User: The target is dihydrodipicolinate reductase from Alphaproteobacteria.

Target sequence: MFLTAIIAAATLQSSGMDALLQYDLHVSAPSAEYTVSFHEDGTYSSDVGIHGTWEVVDGELCTTRSTGEHACEALMDVPAEAGTSWTGTNTAGEEVTFTLVER

Starting nanobody, numbered sequentially along the chain: QVQLQESGGGLVQAGGSLRLSCAKSGRKVYILNMGWFRQAPGKEREFVAAIRSIKGSTNYADSVKGRFTILRDKGMNTAYLQMNSLEPEDTAVYYCAAAKIFTLSREKYSFWGQGTQVTVSS

In silico complex, binder last:
């Protein structure tokens, strides 16, 4: 009698949006600092009262604020773990640091 | 435009198995879950199974639990429906669907395939 165990390797592919749905996003720039939460119901909220809806199209994370403002940013694939960090540039030319933080 | 294309339907004897596939192509839109629905003649389109991008968690209609398994590849570009122990009541057109939010409600799925016929003979 033998027992054959088949261990299927779970191949996980991180996407930037999968990470944002599991962690909060800390945003830091010279002009502003805040934390955003993205939710599975298609909404987002923040610790500064800003909220609205989100979607990802053609590699861009697009948000529509509750007041109607719409913006899209390139969405980077990042490891889904606390402390993951990357940079970008806002429309004012400032360097922006993004960090995944525990919820 | 996101496009969904089902394949793998056909005729099978009761007790048999089929695997359906659904391929997503076209515009790159983040899909939070993919699912399968089915519609028998004269009936409403009903939920069968769904799988999420996050953690790959699954939901099943009671009528298919233990017999059907939904799977996906990484990146949510393909979903599969493994159908085992098929019964004549499983005869239907099977539709692949994709949603940008978590939902099991037919009305909230954003994208639909054209459907593939599954026929289970006695």
């Amino acid at each position: 009698m033998f027992l054959t165990a088949i261990i299927a390797a779970a191949t996980l592919q991180s996407s930037g949006m999968d990470a944002l749905l599991q962690y909060d996003l800390h945003v830091s720039a010279p002009s502003a600092e805040y934390t955003v939460s993205f939710h599975e119901d298609g909404t987002y909220s923040s610790d500064v009262g800003i909220h609205g809806t989100w979607e990802v199209v053609d590699g861009e994370l697009c948000t529509t604020r509750s007041t109607g403002e719409h913006a899209c940013e390139a969405l980077m694939d990042v490891p889904a773990e606390a402390g993951t960090s990357w940079t970008g540039t806002n429309t004012a030319g400032e360097e922006v640091t993004f960090t995944l933080v525990e919820r | 435009q996101v496009q969904l294309q089902e394949s793998g339907g056909g005729l099978v004897q009761a007790g048999g198995s089929l695997r359906l596939s659904c391929a997503k192509s076209g515009r790159k839109v983040y899909i939070l879950n993919m699912g399968w629905f089915r519609q028998a003649p004269g009936k409403e389109r009903e939920f069968v199974a769904a799988i999420r991008s996050i953690k790959g968690s699954t939901n099943y209609a009671d009528s298919v639990k233990g017999r059907f398994t939904i799977l996906r590849d990484k990146g949510m570009n393909t979903a599969y429906l493994q159908m085992n122990s098929l019964e004549p009541e499983d005869t239907a057109v099977y539709y692949c669907a994709a949603a940008k939010i978590f939902t099991l409600s037919r009305e909230k799925y954003s994208f639909w395939g054209q459907g593939t016929q599954v026929t289970v003979s006695s």

Expert: All structures and outcomes here are computed, with each effect judged from a predicted interface rather than measured.

User: What happens with Y30→F in the binder's CDR1 and I54→V in CDR2?

Expert: Predicted affinity is lower. Originally, Y30 lies against target M17, D18, L21, W54 and V56 and hydrogen-bonds to D18, while I54 meets target L21, Q22 and E40. The mutant has no reliable pose, so losing the hydroxyl, shortening the isoleucine or both could be responsible.

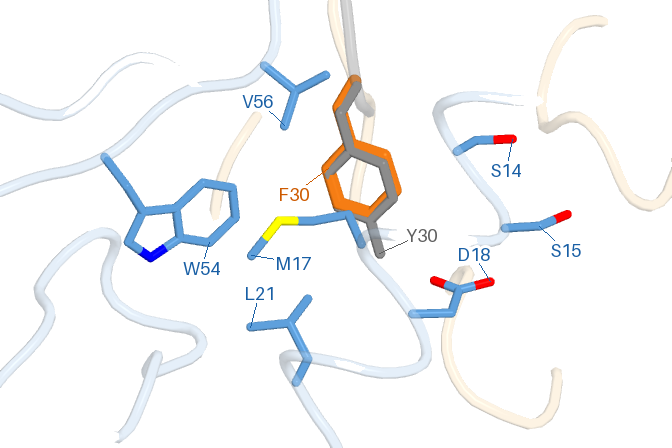
Y30→F near target M17, D18, L21 and W54, with the old side chain gray, the new one orange and target residues blue. Dashes in these pictures mark polar contacts in a single prediction; a bond that most other predictions lack is treated as absent in the text.

User: What about L32→M in CDR1?

Expert: This gives lower predicted affinity than the incumbent, still the starting design. L32 rests against target E40, but the methionine mutant cannot be placed with confidence. A longer, more flexible side chain may fit less well here.

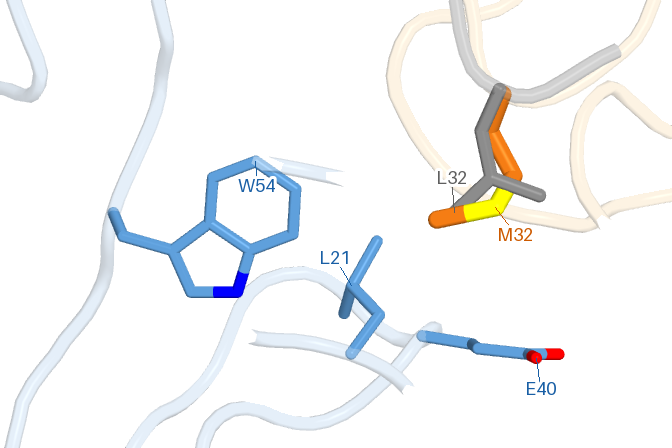
L32→M beside target L21, E40 and W54.

User: And L32→N?

Expert: Predicted affinity is essentially unchanged, so leucine stays. Asparagine, similar in size but polar, replaces the packing against target E40 with a hydrogen bond. Binder I54 gains contact with target D18, while binder R27 loses its packing against target D58. These exchanges seem to cancel out.

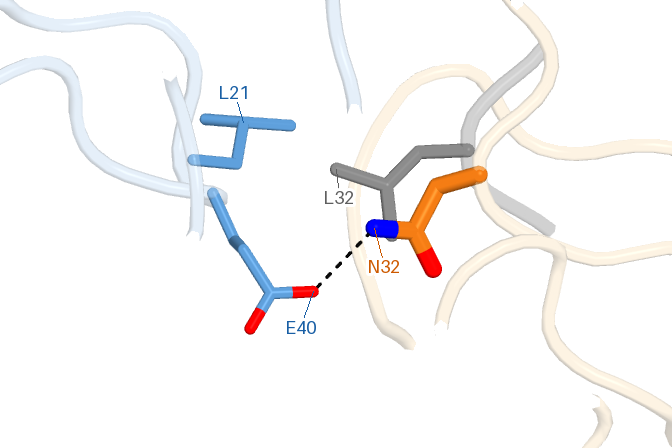
L32→N beside target L21 and E40.

User: How do R27→E and Y30→V fare together in CDR1?

Expert: The pair lowers predicted affinity. R27 forms a salt bridge with target D58, which glutamate would be expected to repel, and valine has neither the ring nor the hydroxyl of Y30. Either could hurt, but the model offers no trustworthy pose to check.

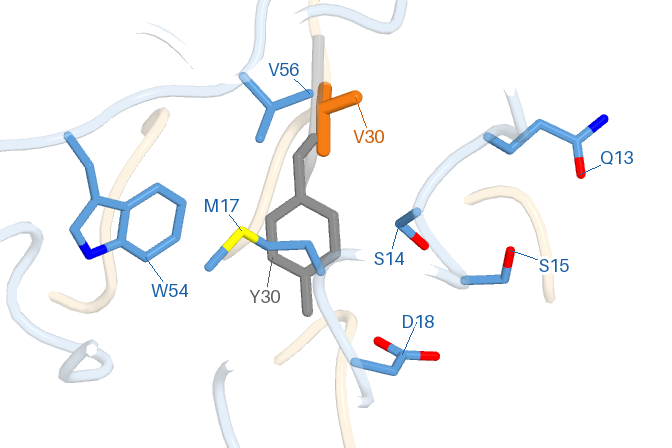
Y30→V near target M17, D18, W54 and V56.

User: What about I54→R with F102→Y in CDR3?

Expert: Predicted affinity comes out lower. In the incumbent, I54 touches target L21, Q22 and E40, and F102 makes a backbone hydrogen bond with E40. Arginine may be awkward beside the nonpolar L21, but the mutant's placement is uncertain and the substitutions cannot be separated.

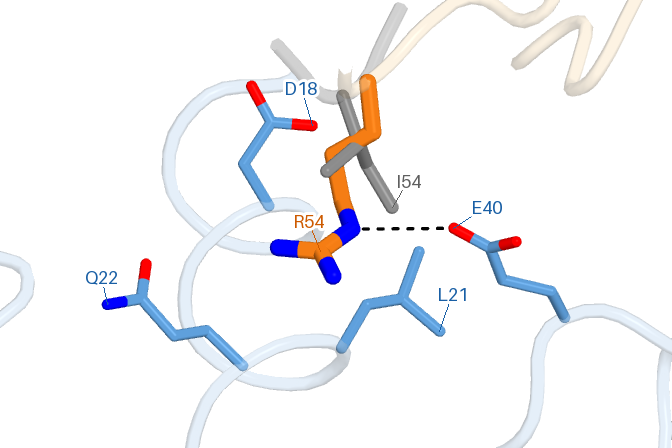
I54→R near target D18, L21, Q22 and E40.

User: What does F102→R do?

Expert: It raises predicted affinity, and this mutant becomes the incumbent. Arginine keeps the backbone hydrogen bond to target E40 and adds packing and a salt bridge with the same residue. A positive side chain apparently suits this acidic loop better than phenylalanine does.

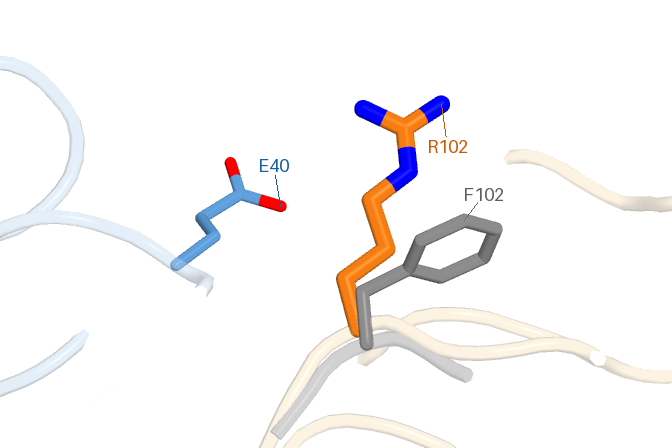
F102→R beside target E40.

User: What about K28→N in CDR1 with S53→G in CDR2?

Expert: Predicted affinity is much higher, and both carry forward. N28 retains the backbone hydrogen bonding that lysine had with target D58. G53 gives up serine's hydrogen bond to target D18 and only grazes target E40. Meanwhile, binder I54 gains a backbone hydrogen bond to E40, binder K74 forms a salt bridge with D18, and binder R52 loses one with E40. Glycine may let CDR2 settle differently, though neither substitution can take the credit alone.

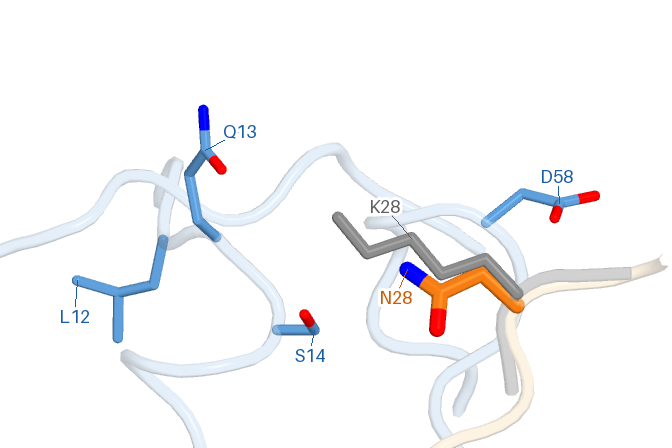
K28→N near target Q13, S14 and D58.

User: And Y30→F by itself?

Expert: The mutant has lower predicted affinity. Phenylalanine preserves the packing against target M17, L21, W54 and V56 and the backbone bond to V56, but cannot hydrogen-bond to target D18. Binder K74 also loses its salt bridge there. This suggests that tyrosine's hydroxyl contributes something the ring cannot.

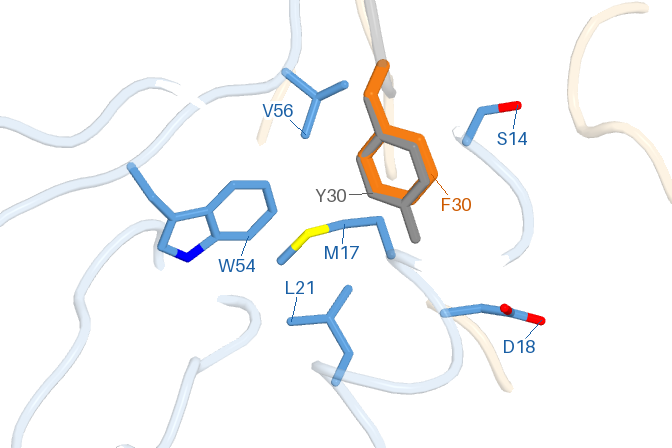
Y30→F near target M17, D18, L21, W54 and V56.

User: How about L32→I with G53→V?

Expert: Together they lower predicted affinity. I32 meets target L21, E40 and W54, as leucine does in the incumbent, while V53 brushes target D18 instead of E40. Binder R52 regains its salt bridge with E40, but binder I54 loses its backbone bond and binder R102 its salt bridge to that residue, and K74's bridge to D18 goes too. Valine may disturb a loop shape that glycine allows, although I32 could contribute.

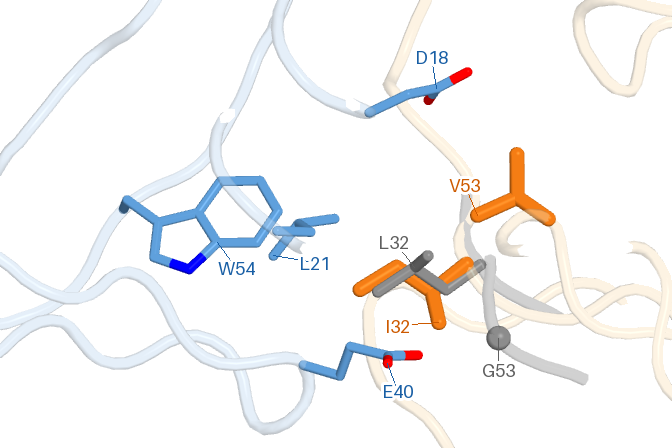
L32→I and G53→V near target D18, L21, E40 and W54.

User: What happens with R27→L and R102→G?

Expert: Predicted affinity is far lower. The arginines form salt bridges with target D58 and E40, respectively, and neither replacement carries a charge. No dependable pose emerges, so the loss of those bridges is a plausible but unconfirmed cause.

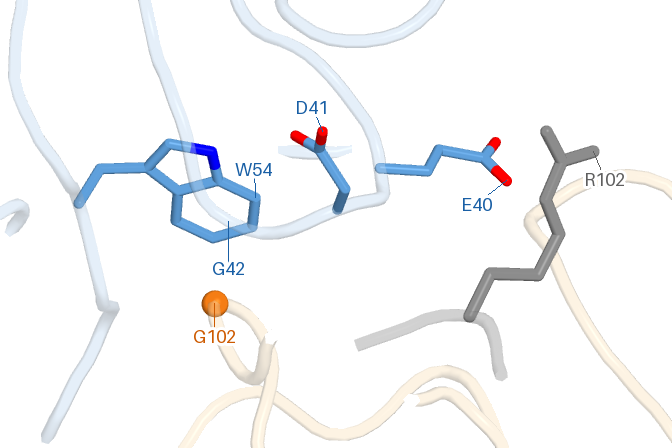
R102→G near target E40, D41 and G42, with the mutant laid onto the incumbent's pose.

User: What about N33→S in CDR1 and A99→S in CDR3?

Expert: Predicted affinity is higher, making this the new incumbent. Neither position touches the target consistently, before or after, and binder K74 loses its salt bridge with target D18. The contacts do not explain the gain, which might come from how the loops are supported.

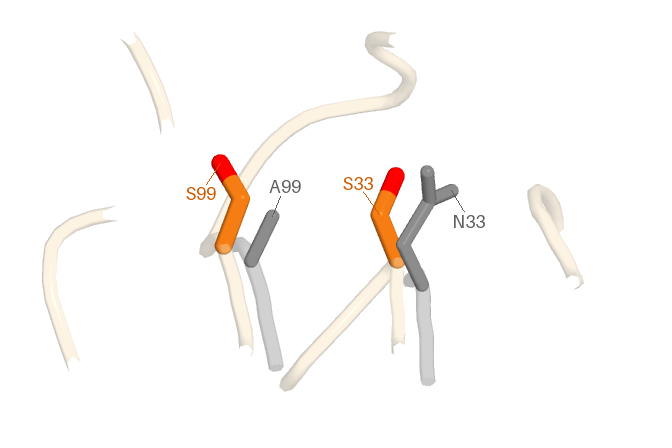
N33→S and A99→S, with no target residue close enough to be drawn.

User: And L32→Y with I54→T?

Expert: This mutant's predicted affinity is much lower. L32 sits against target L21, E40 and W54, and binder I54 against target D18, L21 and Q22. Tyrosine may crowd the first site, and threonine offers less nonpolar surface at the second, but the mutant's pose is too uncertain to tell.

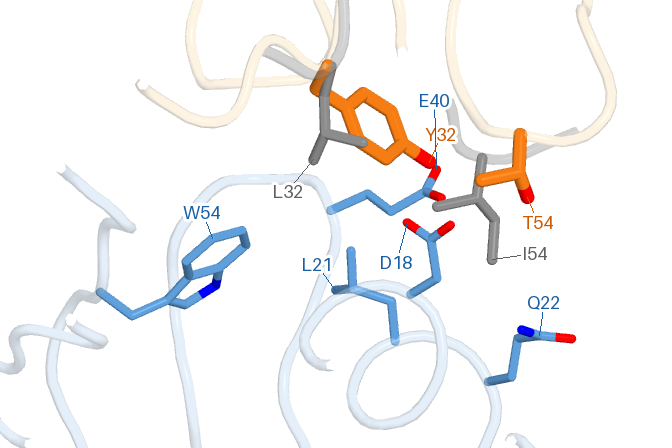
L32→Y and I54→T near target L21, Q22, E40 and W54, with the mutant laid onto the incumbent's pose.

User: How does K55→N in CDR2 fare with I101→W in CDR3?

Expert: The result is far lower predicted affinity. Binder position 55 makes no lasting target contact with either side chain. I101 touches target D41, and tryptophan extends that contact to G42. The larger ring may fit this loop poorly, though removing a positive charge near an acidic target could also matter.

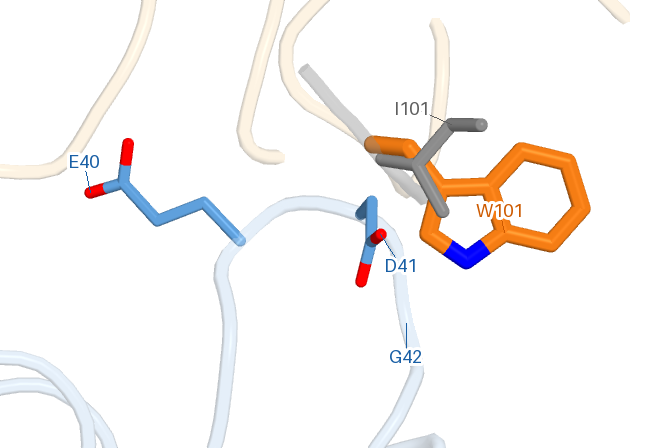
I101→W beside target E40, D41 and G42.

User: What about N28→Y with I101→Y?

Expert: Again, predicted affinity is much lower. Y28 keeps the backbone bonding to target D58 and adds packing against it and target S14, while binder V29 loses contact with target V57. Y101 reaches target G42 as well as D41. Either ring could be at fault, and the added contact evidently does not ensure a better fit.

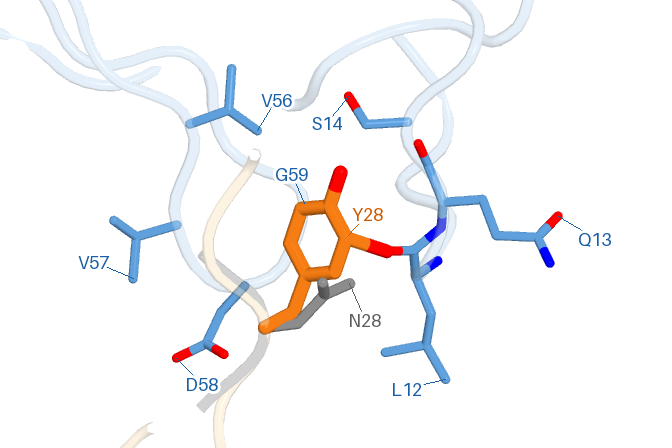
N28→Y near target S14, V57 and D58.

User: And I54→V with I101→W?

Expert: Predicted affinity falls far below the incumbent's. V54 keeps isoleucine's contacts with target D18, L21 and Q22 and its backbone bond to E40, and binder K74 regains its salt bridge with D18. W101 again spreads from target D41 to G42. With so little changing at position 54, tryptophan is the likelier cause.

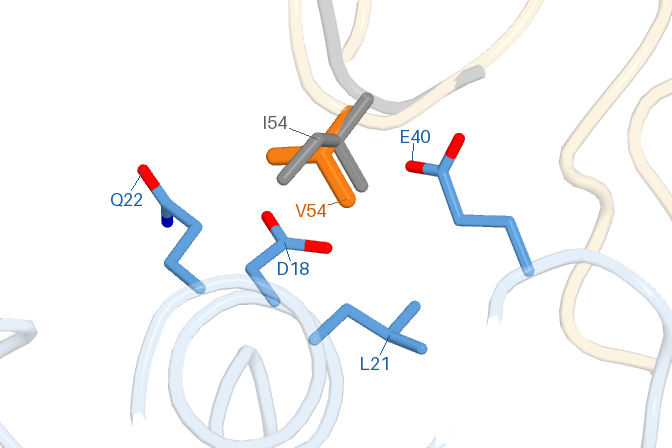
I54→V near target D18, L21, Q22 and E40.

User: What does I101→W do alongside S105→T in CDR3?

Expert: It leaves predicted affinity much lower. Neither serine nor threonine at 105 holds a target contact, while W101 touches target D41 and G42 where isoleucine meets only D41. An aromatic at 101 is never tested alone, but large losses with each different partner suggest that it is poorly accommodated.

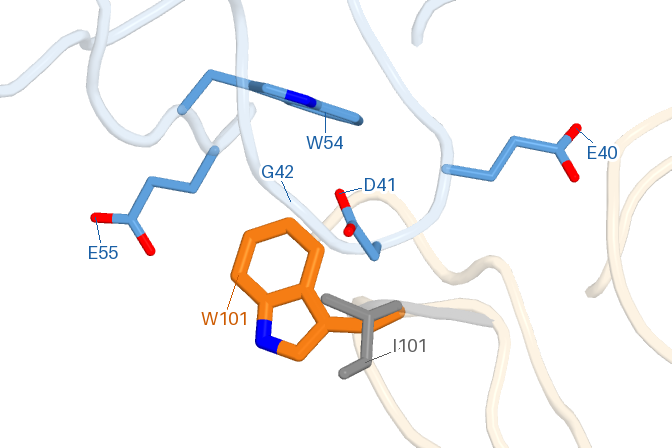
I101→W near target E40, D41, G42 and W54.

User: Which design is best overall?

Expert: The one carrying K28→N, N33→S, S53→G, A99→S and F102→R. Its predicted affinity is far higher than the starting design's, and its interface is modelled with confidence.

Final sequence: QVQLQESGGGLVQAGGSLRLSCAKSGRNVYILSMGWFRQAPGKEREFVAAIRGIKGSTNYADSVKGRFTILRDKGMNTAYLQMNSLEPEDTAVYYCAASKIRTLSREKYSFWGQGTQVTVSS

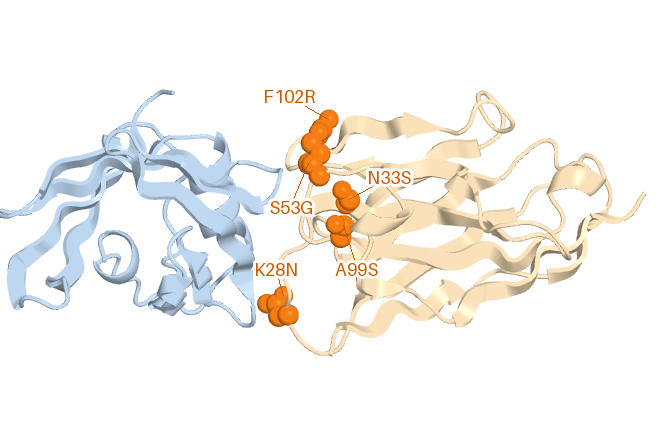
The final complex, with the target pale blue, the binder pale orange and side chains that differ from the start shown as orange spheres.

User: What does this target want from a binder?

Expert: The predictions favor nonpolar packing flanked by positive charges. Binder Y30 covers target M17, L21, W54 and V56, with a hydroxyl for D18. Medium-sized aliphatic side chains at binder 32 and 54 share target L21, though asparagine at 32 is tolerated in the starting design. Binder R27, K100 and R102 pair with target D58, E55 and E40, respectively, and R102 has the clearest support because it is tested alone.

Backbone hydrogen bonds from binder 28, 30, 54 and 102 help hold the loops against the target. N28 with G53, and S33 with S99, are favored as pairs, with individual contributions unknown.

The predictions argue against removing Y30's hydroxyl or putting methionine at 32. On evidence from combined substitutions, they also disfavor aromatics at 101, tyrosine at 32, valine at 53, polar replacements for I54, and losing the arginines at 27 and 102.